The target is a Clp R domain-containing protein from Bacteroidota: MSTLTLNESMKTAVEIAQSLAKEYYNEYFYPAHLLRALLHKDVGLRSYLEVIGKDVGYFMEWAEVRMEECPKAAKTKETITGDEKVKLVFEEADNIRIKLGLDLVSPICVIAALSKPGVAFSSEQLKSLPLKEKEVLEENSNIR

The starting design is a 63-residue minibinder: SPRREAREYARQMKREMREAERRLGSSGEGRRLLRAIRAPKRQKFRKYMEAAEASDEEDEDEQ

Structure prediction before any mutation:
């Protein structure tokens, strides 16, 4: 079993997700924090999503609603770790990395994983998030 | 349409929150007040999200 390795943009996204979880007084960082973090300008995914026709501002607000739904911590924590669902997201992102022929897990891999029903979000929740794995991974867009 | 209305409201909310941030600044108290101001706007946005979820099978994605 190999260790999962993130590219620099994805490492930045994880740090931002941890900061968001602290800001929201959550016990762990959850897939919603990860989605919100991926949309931070320092991660570099915004322009790609805009090129494929997605409303980044809407995704940010959607994610923030979901972050508010996450369990609150009873005590302030020095280090915020990922929830079990975050592990599932990264496992699926690694599968996507392999499919794309990449050496490192990137923001594209992770947002594609987040878009799949049953990985992080239910199919019902995803009805209001207009993002599909196929759209993220469209070969015609030729990104990376 | 419900999806368009949700998007328009999200844009309006973002504009309003930028203005509030400008006025309240970046202090700890300022950030706490901003969260309190944002909360009811998010509740309203959640209602738009629910409407979009309920209606997106017929008119919006007519195939």
């Amino acid at each position: 079993m190999s260790t999962l390795t993130l590219n620099e943009s994805m490492k930045t996204a994880v740090e931002i997700a941890q900061s968001l979880a602290k800001e929201y007084y959550n016990e762990y960082f959850y897939p919603a924090h990860l989605l919100r973090a991926l949309l931070h300008k320092d991660v570099g995914l915004r322009s790609y999503l805009e090129v494929i026709g997605k409303d980044v501002g809407y995704f940010m607000e959607w994610a923030e609603v979901r972050m508010e739904e996450c369990p609150k911590a009873a005590k302030t924590k020095e280090t915020i770790t990922g929830d079990e669902k975050v592990k599932l997201v990264f496992e699926e992102a690694d599968n996507i990395r392999i499919k794309l022929g990449l050496d490192l897990v990137s923001p594209i891999c992770v947002i594609a994983a987040l878009s799949k029903p049953g990985v992080a979000f239910s199919s019902e929740q995803l009805k209001s998030l207009p993002l599909k794995e196929k759209e993220v991974l469209e070969e015609n867009s030729n990104i990376r | 349409s419900p999806r368009r209305e949700a998007r328009e409201y999200a844009r309006q909310m973002k504009r309003e929150m930028r203005e509030a941030e400008r006025r309240l600044g970046s202090s700890g108290e300022g950030r706490r007040l901003l969260r309190a101001i944002r909360a009811p706007k998010r509740q309203k946005f959640r209602k738009y999200m629910e409407a979009a979820e309920a209606s997106d099978e017929e008119d919006e994605d007519e195939q």

The site is mostly helical. One stretch of the target offers aromatic and hydrophobic side chains (Y58, W62, V65) among acidic ones (D55, E61, E64, E68, E69), with K127 and S128 nearby. The binder meets it with two helices, the first carrying R7, A10 and M13, and the second R38, R42, F45, R46, M49 and E53.

Nothing here has been made or tested, so all structures and binding effects are predictions. Each mutant is built on, and compared with, the best so far: the working design.

Introduced into the starting binder, R46N and M49R are a predicted setback for binding. On helix 2, R46 forms a salt bridge with the target's E69, and M49 rests against its W62 and V65. The mutant has no reliable pose. Removing the bridge or putting a charge on a hydrophobic patch could each be responsible.

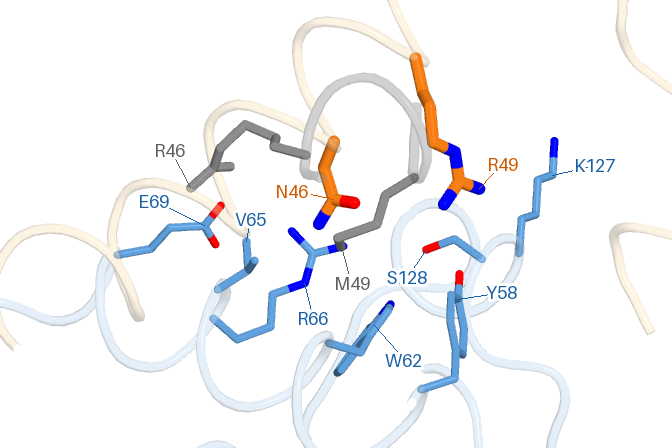
M49R and R46N laid onto the earlier pose near target W62, V65 and E69, with old side chains gray, new ones orange and target residues blue. In every panel, a dashed line is a polar contact in that particular model; a bond that most other predictions lack is treated as absent in the text.

R7G and R46L may render the binder less potent at binding the target. R7, on helix 1, pairs with the target's D55. Neither glycine nor leucine can make a salt bridge, so both helices give up a charged link, and the model cannot place the mutant with confidence.

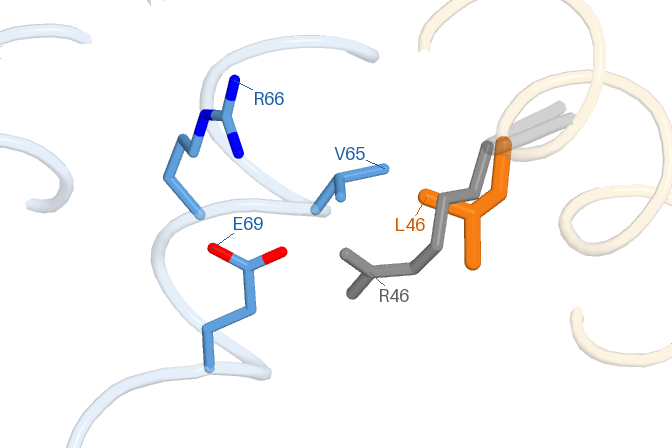
R46L beside target V65, R66 and E69.

R42P and M49L, when placed in the working design, shift predicted binding unfavorably. R42 lies against the target's V65 and bridges to E64 and E68. The mutant's pose is uncertain. Leucine keeps position 49 hydrophobic, so the likelier culprit is proline, which removes a charge and tends to break helices.

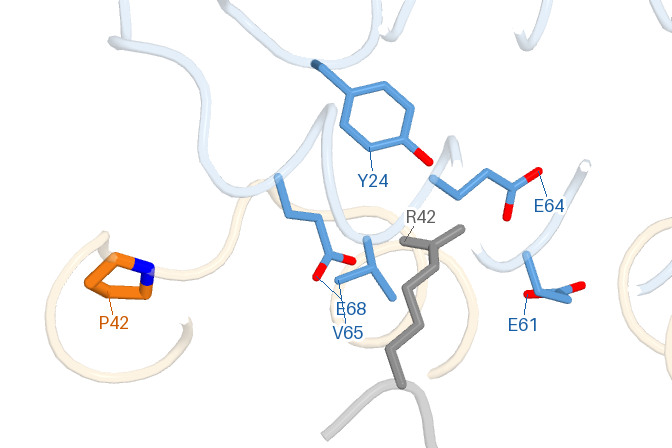
R42P laid onto the earlier pose near target E64, V65 and E68.

Provided A10Y and E60D are present, the binder's hold is expected to tighten greatly. A10 touches only the target's E61, whereas tyrosine spreads across G57, Y58 and E61 and hydrogen-bonds to the G57 backbone. Meanwhile, the binder's M49 gains contact with target S128 as its E53 loses it. Position 60, in a binder loop, has no lasting contact either way, so tyrosine probably supplies the gain, though it is not tried alone. Both mutations join the working design.

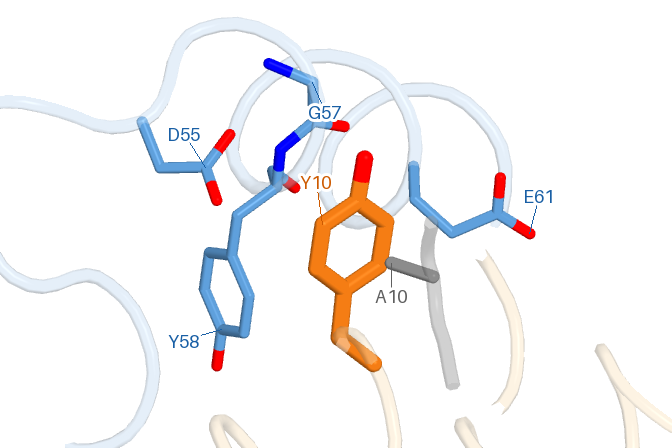
A10Y beside target G57, Y58 and E61.

The model suggests that R46N and D56N leave affinity far lower than before. In this design R46 bridges to the target's E68 and E69, while the short, neutral asparagine keeps only a contact with V65. Binder loop position 56 grazes target K127 before and after, which points to the lost positive charge as the main cost.

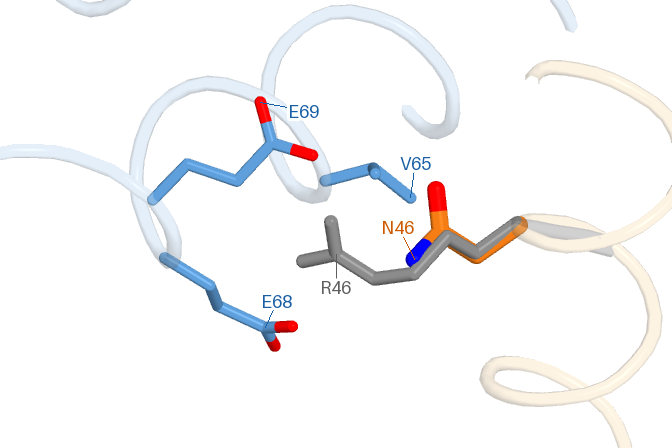
R46N beside target V65, E68 and E69.

Binding-wise, the R46K mutant is predicted to be about unchanged. Lysine still lies against the target's V65 and pairs with E69, giving up only the bridge to E68. A long, positive side chain seems to be enough here. The working design keeps arginine.

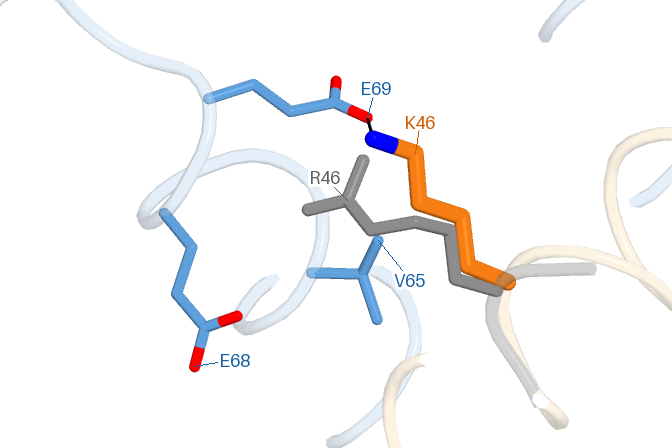
R46K beside target V65, E68 and E69.

Introduced together, Y10L, F45S, M49N and E53Y are a large predicted setback. Leucine cannot make Y10's hydrogen bond. Small polar residues replace F45, which covers the target's Y58, E61 and V65, and its hydrophobic partner M49. E53's salt bridge to target R66 goes too. No dependable pose emerges, and the blame cannot be divided.

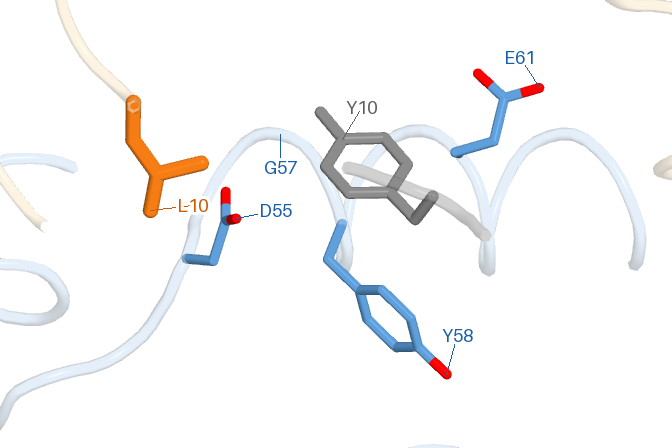
Y10L laid onto the earlier pose near target G57, Y58 and E61.

R3Q and F45P may render the binder far less potent. R3, early in helix 1, leans on the target's K127 and hydrogen-bonds to its backbone. Glutamine shortens that reach, while proline removes the F45 ring and probably distorts helix 2. The model finds no convincing placement.

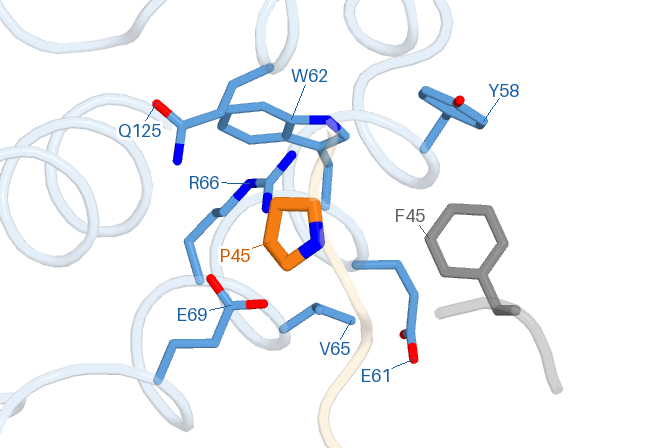
F45P laid onto the earlier pose near target Y58, E61 and V65.

F45V, when placed alone in the working design, shifts predicted binding sharply for the worse, leaving no trustworthy pose. Being hydrophobic is apparently not enough at this position. Valine is probably too small to span the target's Y58, E61 and V65, and it is also less suited to a helix.

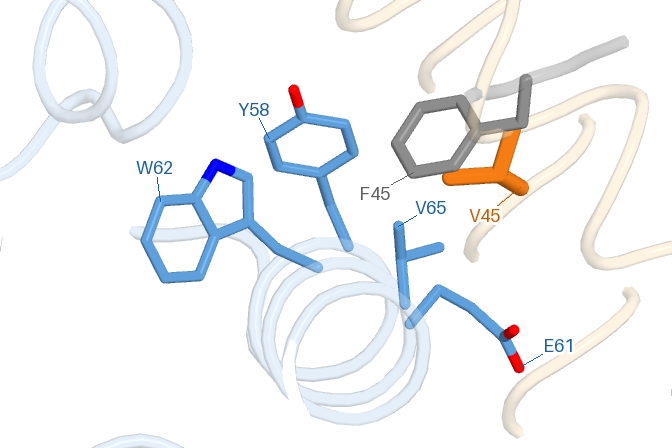
F45V beside target Y58, E61, W62 and V65.

Provided R42N is present, the binder's hold is expected to loosen greatly. R42 now bridges to the target's E61, E64 and E68 while touching V65. Asparagine has neither the length nor the charge for that job, and the pose becomes uncertain. Losing this arginine is costly even without a proline.

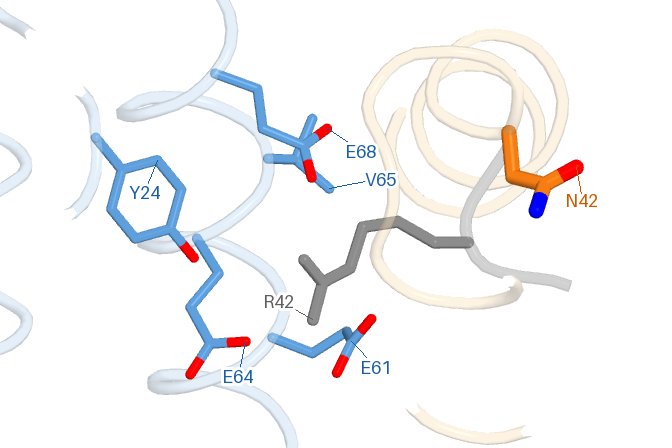
R42N laid onto the earlier pose near target E61, E64, V65 and E68.

The model suggests that E53G leaves affinity higher than before. Late in helix 2, E53 pairs with the target's R66 and touches E124 and Q125, whereas glycine just brushes E124 and K127. These contacts do not explain the gain, though removing a negative charge beside E124 might help. E53G is carried forward.

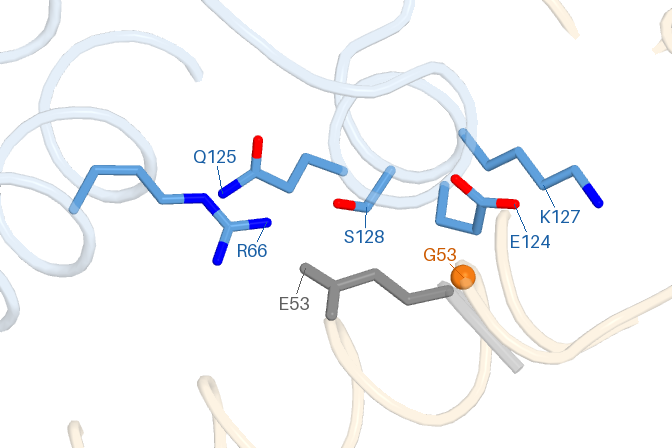
E53G beside target R66, E124, Q125 and K127.

Binding-wise, the mutant combining P2K, K14R, R35K and R46K is predicted to be improved. On helix 1, K14 has no persistent contact, but arginine reaches the target's D55 and forms a salt bridge. Binder positions 2 and 35 make no stable contact before or after, and K46 keeps the contacts with target V65 and E69. The new bridge is a plausible cause, though no mutant isolates it. All four mutations are kept.

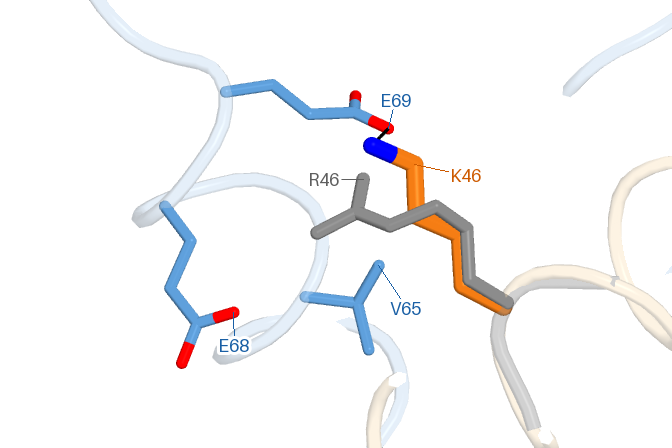
R46K beside target V65, E68 and E69.

Introduced into this binder, the reversal K46R is a roughly neutral change for predicted binding. Arginine adds a bridge to the target's E68, and the binder's D59 settles against target K132. Extra contacts need not bring a gain, and again the two positive residues look interchangeable. Lysine stays.

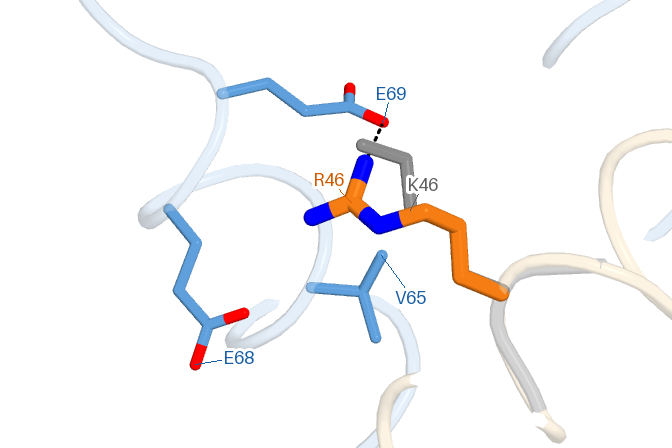
K46R beside target V65, E68 and E69.

R3Q and G53F may render the binder much less potent. R3 rests on the target's K127, and G53 sits close to E124 and K127. The mutant cannot be placed reliably. A ring may crowd the space glycine leaves open, but R3Q could also contribute.

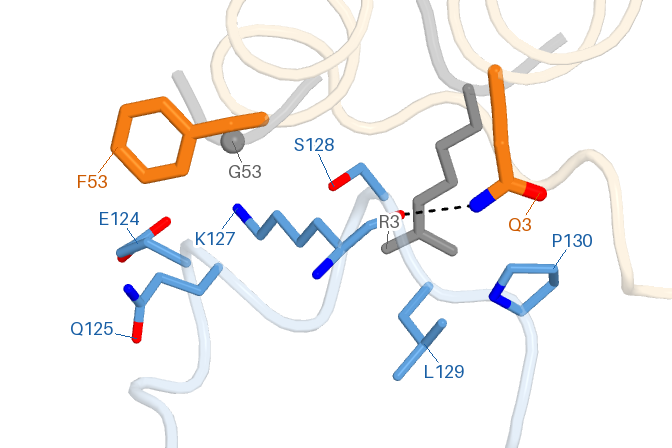
R3Q and G53F beside target E124, K127 and S128.

K46I, when placed in the working design, shifts predicted binding unfavorably. Isoleucine keeps the contact with the target's V65 but loses E69 entirely. This fits the earlier asparagine and leucine mutants: hydrophobic contact does not seem to replace the charge at position 46.

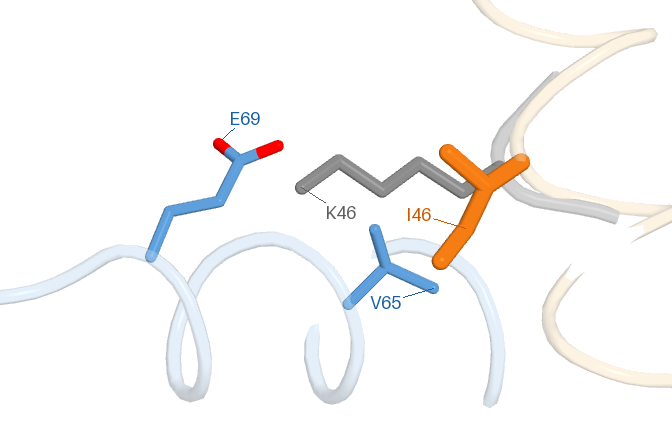
K46I beside target V65 and E69.

Provided R3F and R38M are present, the binder's hold is expected to loosen. Phenylalanine trades the target's K127 for Y58, S128 and P130, while methionine drops R38's salt bridge to E61. The binder's Y10 shifts its hydrogen bonding from target G57 to D55 and Y58, and its R42 loses the E64 bridge and V65 contact. The new packing apparently cannot offset these losses.

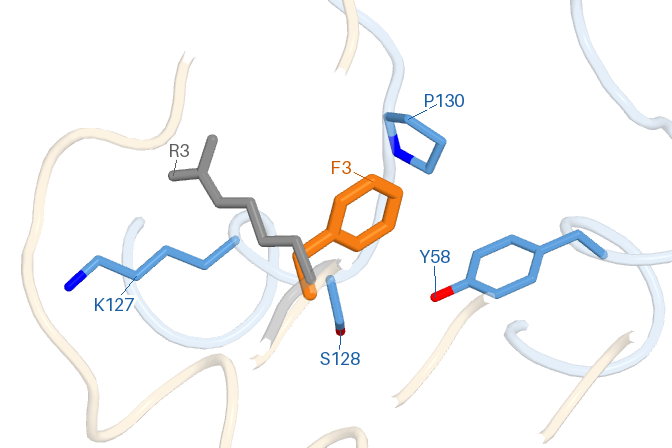
R3F beside target Y58, K127, S128 and P130.

The model suggests that A6G, Y10K, R42P and F45L leave affinity far lower than before. The binder's A6 only grazes target Y58, but the other mutations remove both interface rings and the arginine serving the target's E61, E64 and E68. Glycine and proline may also weaken the helices. No credible pose remains, and no single cause can be picked out.

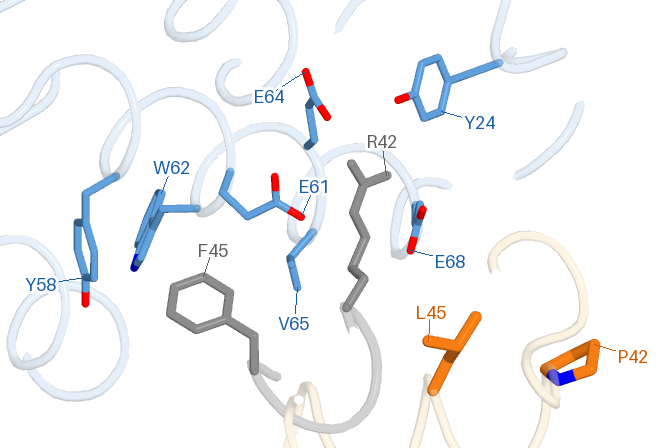
F45L and R42P laid onto the earlier pose near target Y58, E61, E64, V65 and E68.

The best design carries P2K, A10Y, K14R, R35K, R46K, E53G and E60D. It has a confidently modelled interface and is predicted to bind far better than the start: SKRREAREYYRQMRREMREAERRLGSSGEGRRLLKAIRAPKRQKFKKYMEAAGASDEEDDDEQ

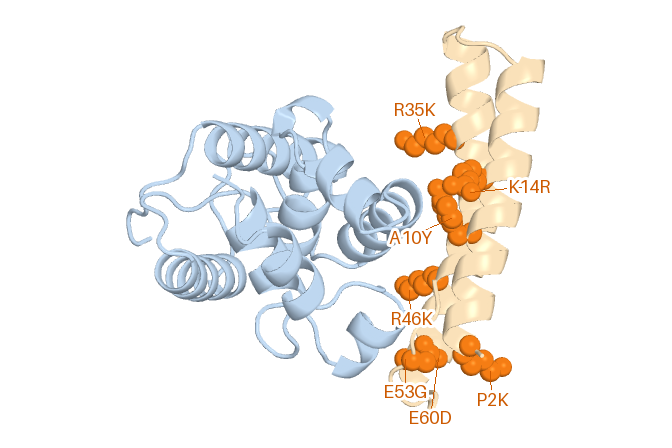
The final complex, with the target pale blue, the binder pale orange and side chains that differ from the start as orange spheres.

For this target, the predictions favor a hydrophobic center edged with positive charge. The binder's F45 covers the target's Y58, E61 and V65, Y10 adds a ring and a hydrogen bond at G57, and M49 lies over W62. Around them, the binder does best with arginine at 42 for the target's E61, E64 and E68, and either lysine or arginine at 46 for E69. R14 and R38, paired with target D55 and E61, and R3 against K127 look worth keeping, though their evidence comes from combined mutations, as does that for Y10 and M49. Glycine is preferred to glutamate at binder position 53.

The predictions argue against shrinking F45, neutralizing positions 42 or 46 and, less directly, putting proline within helix 2, a polar residue at 49 or a bulky ring at 53.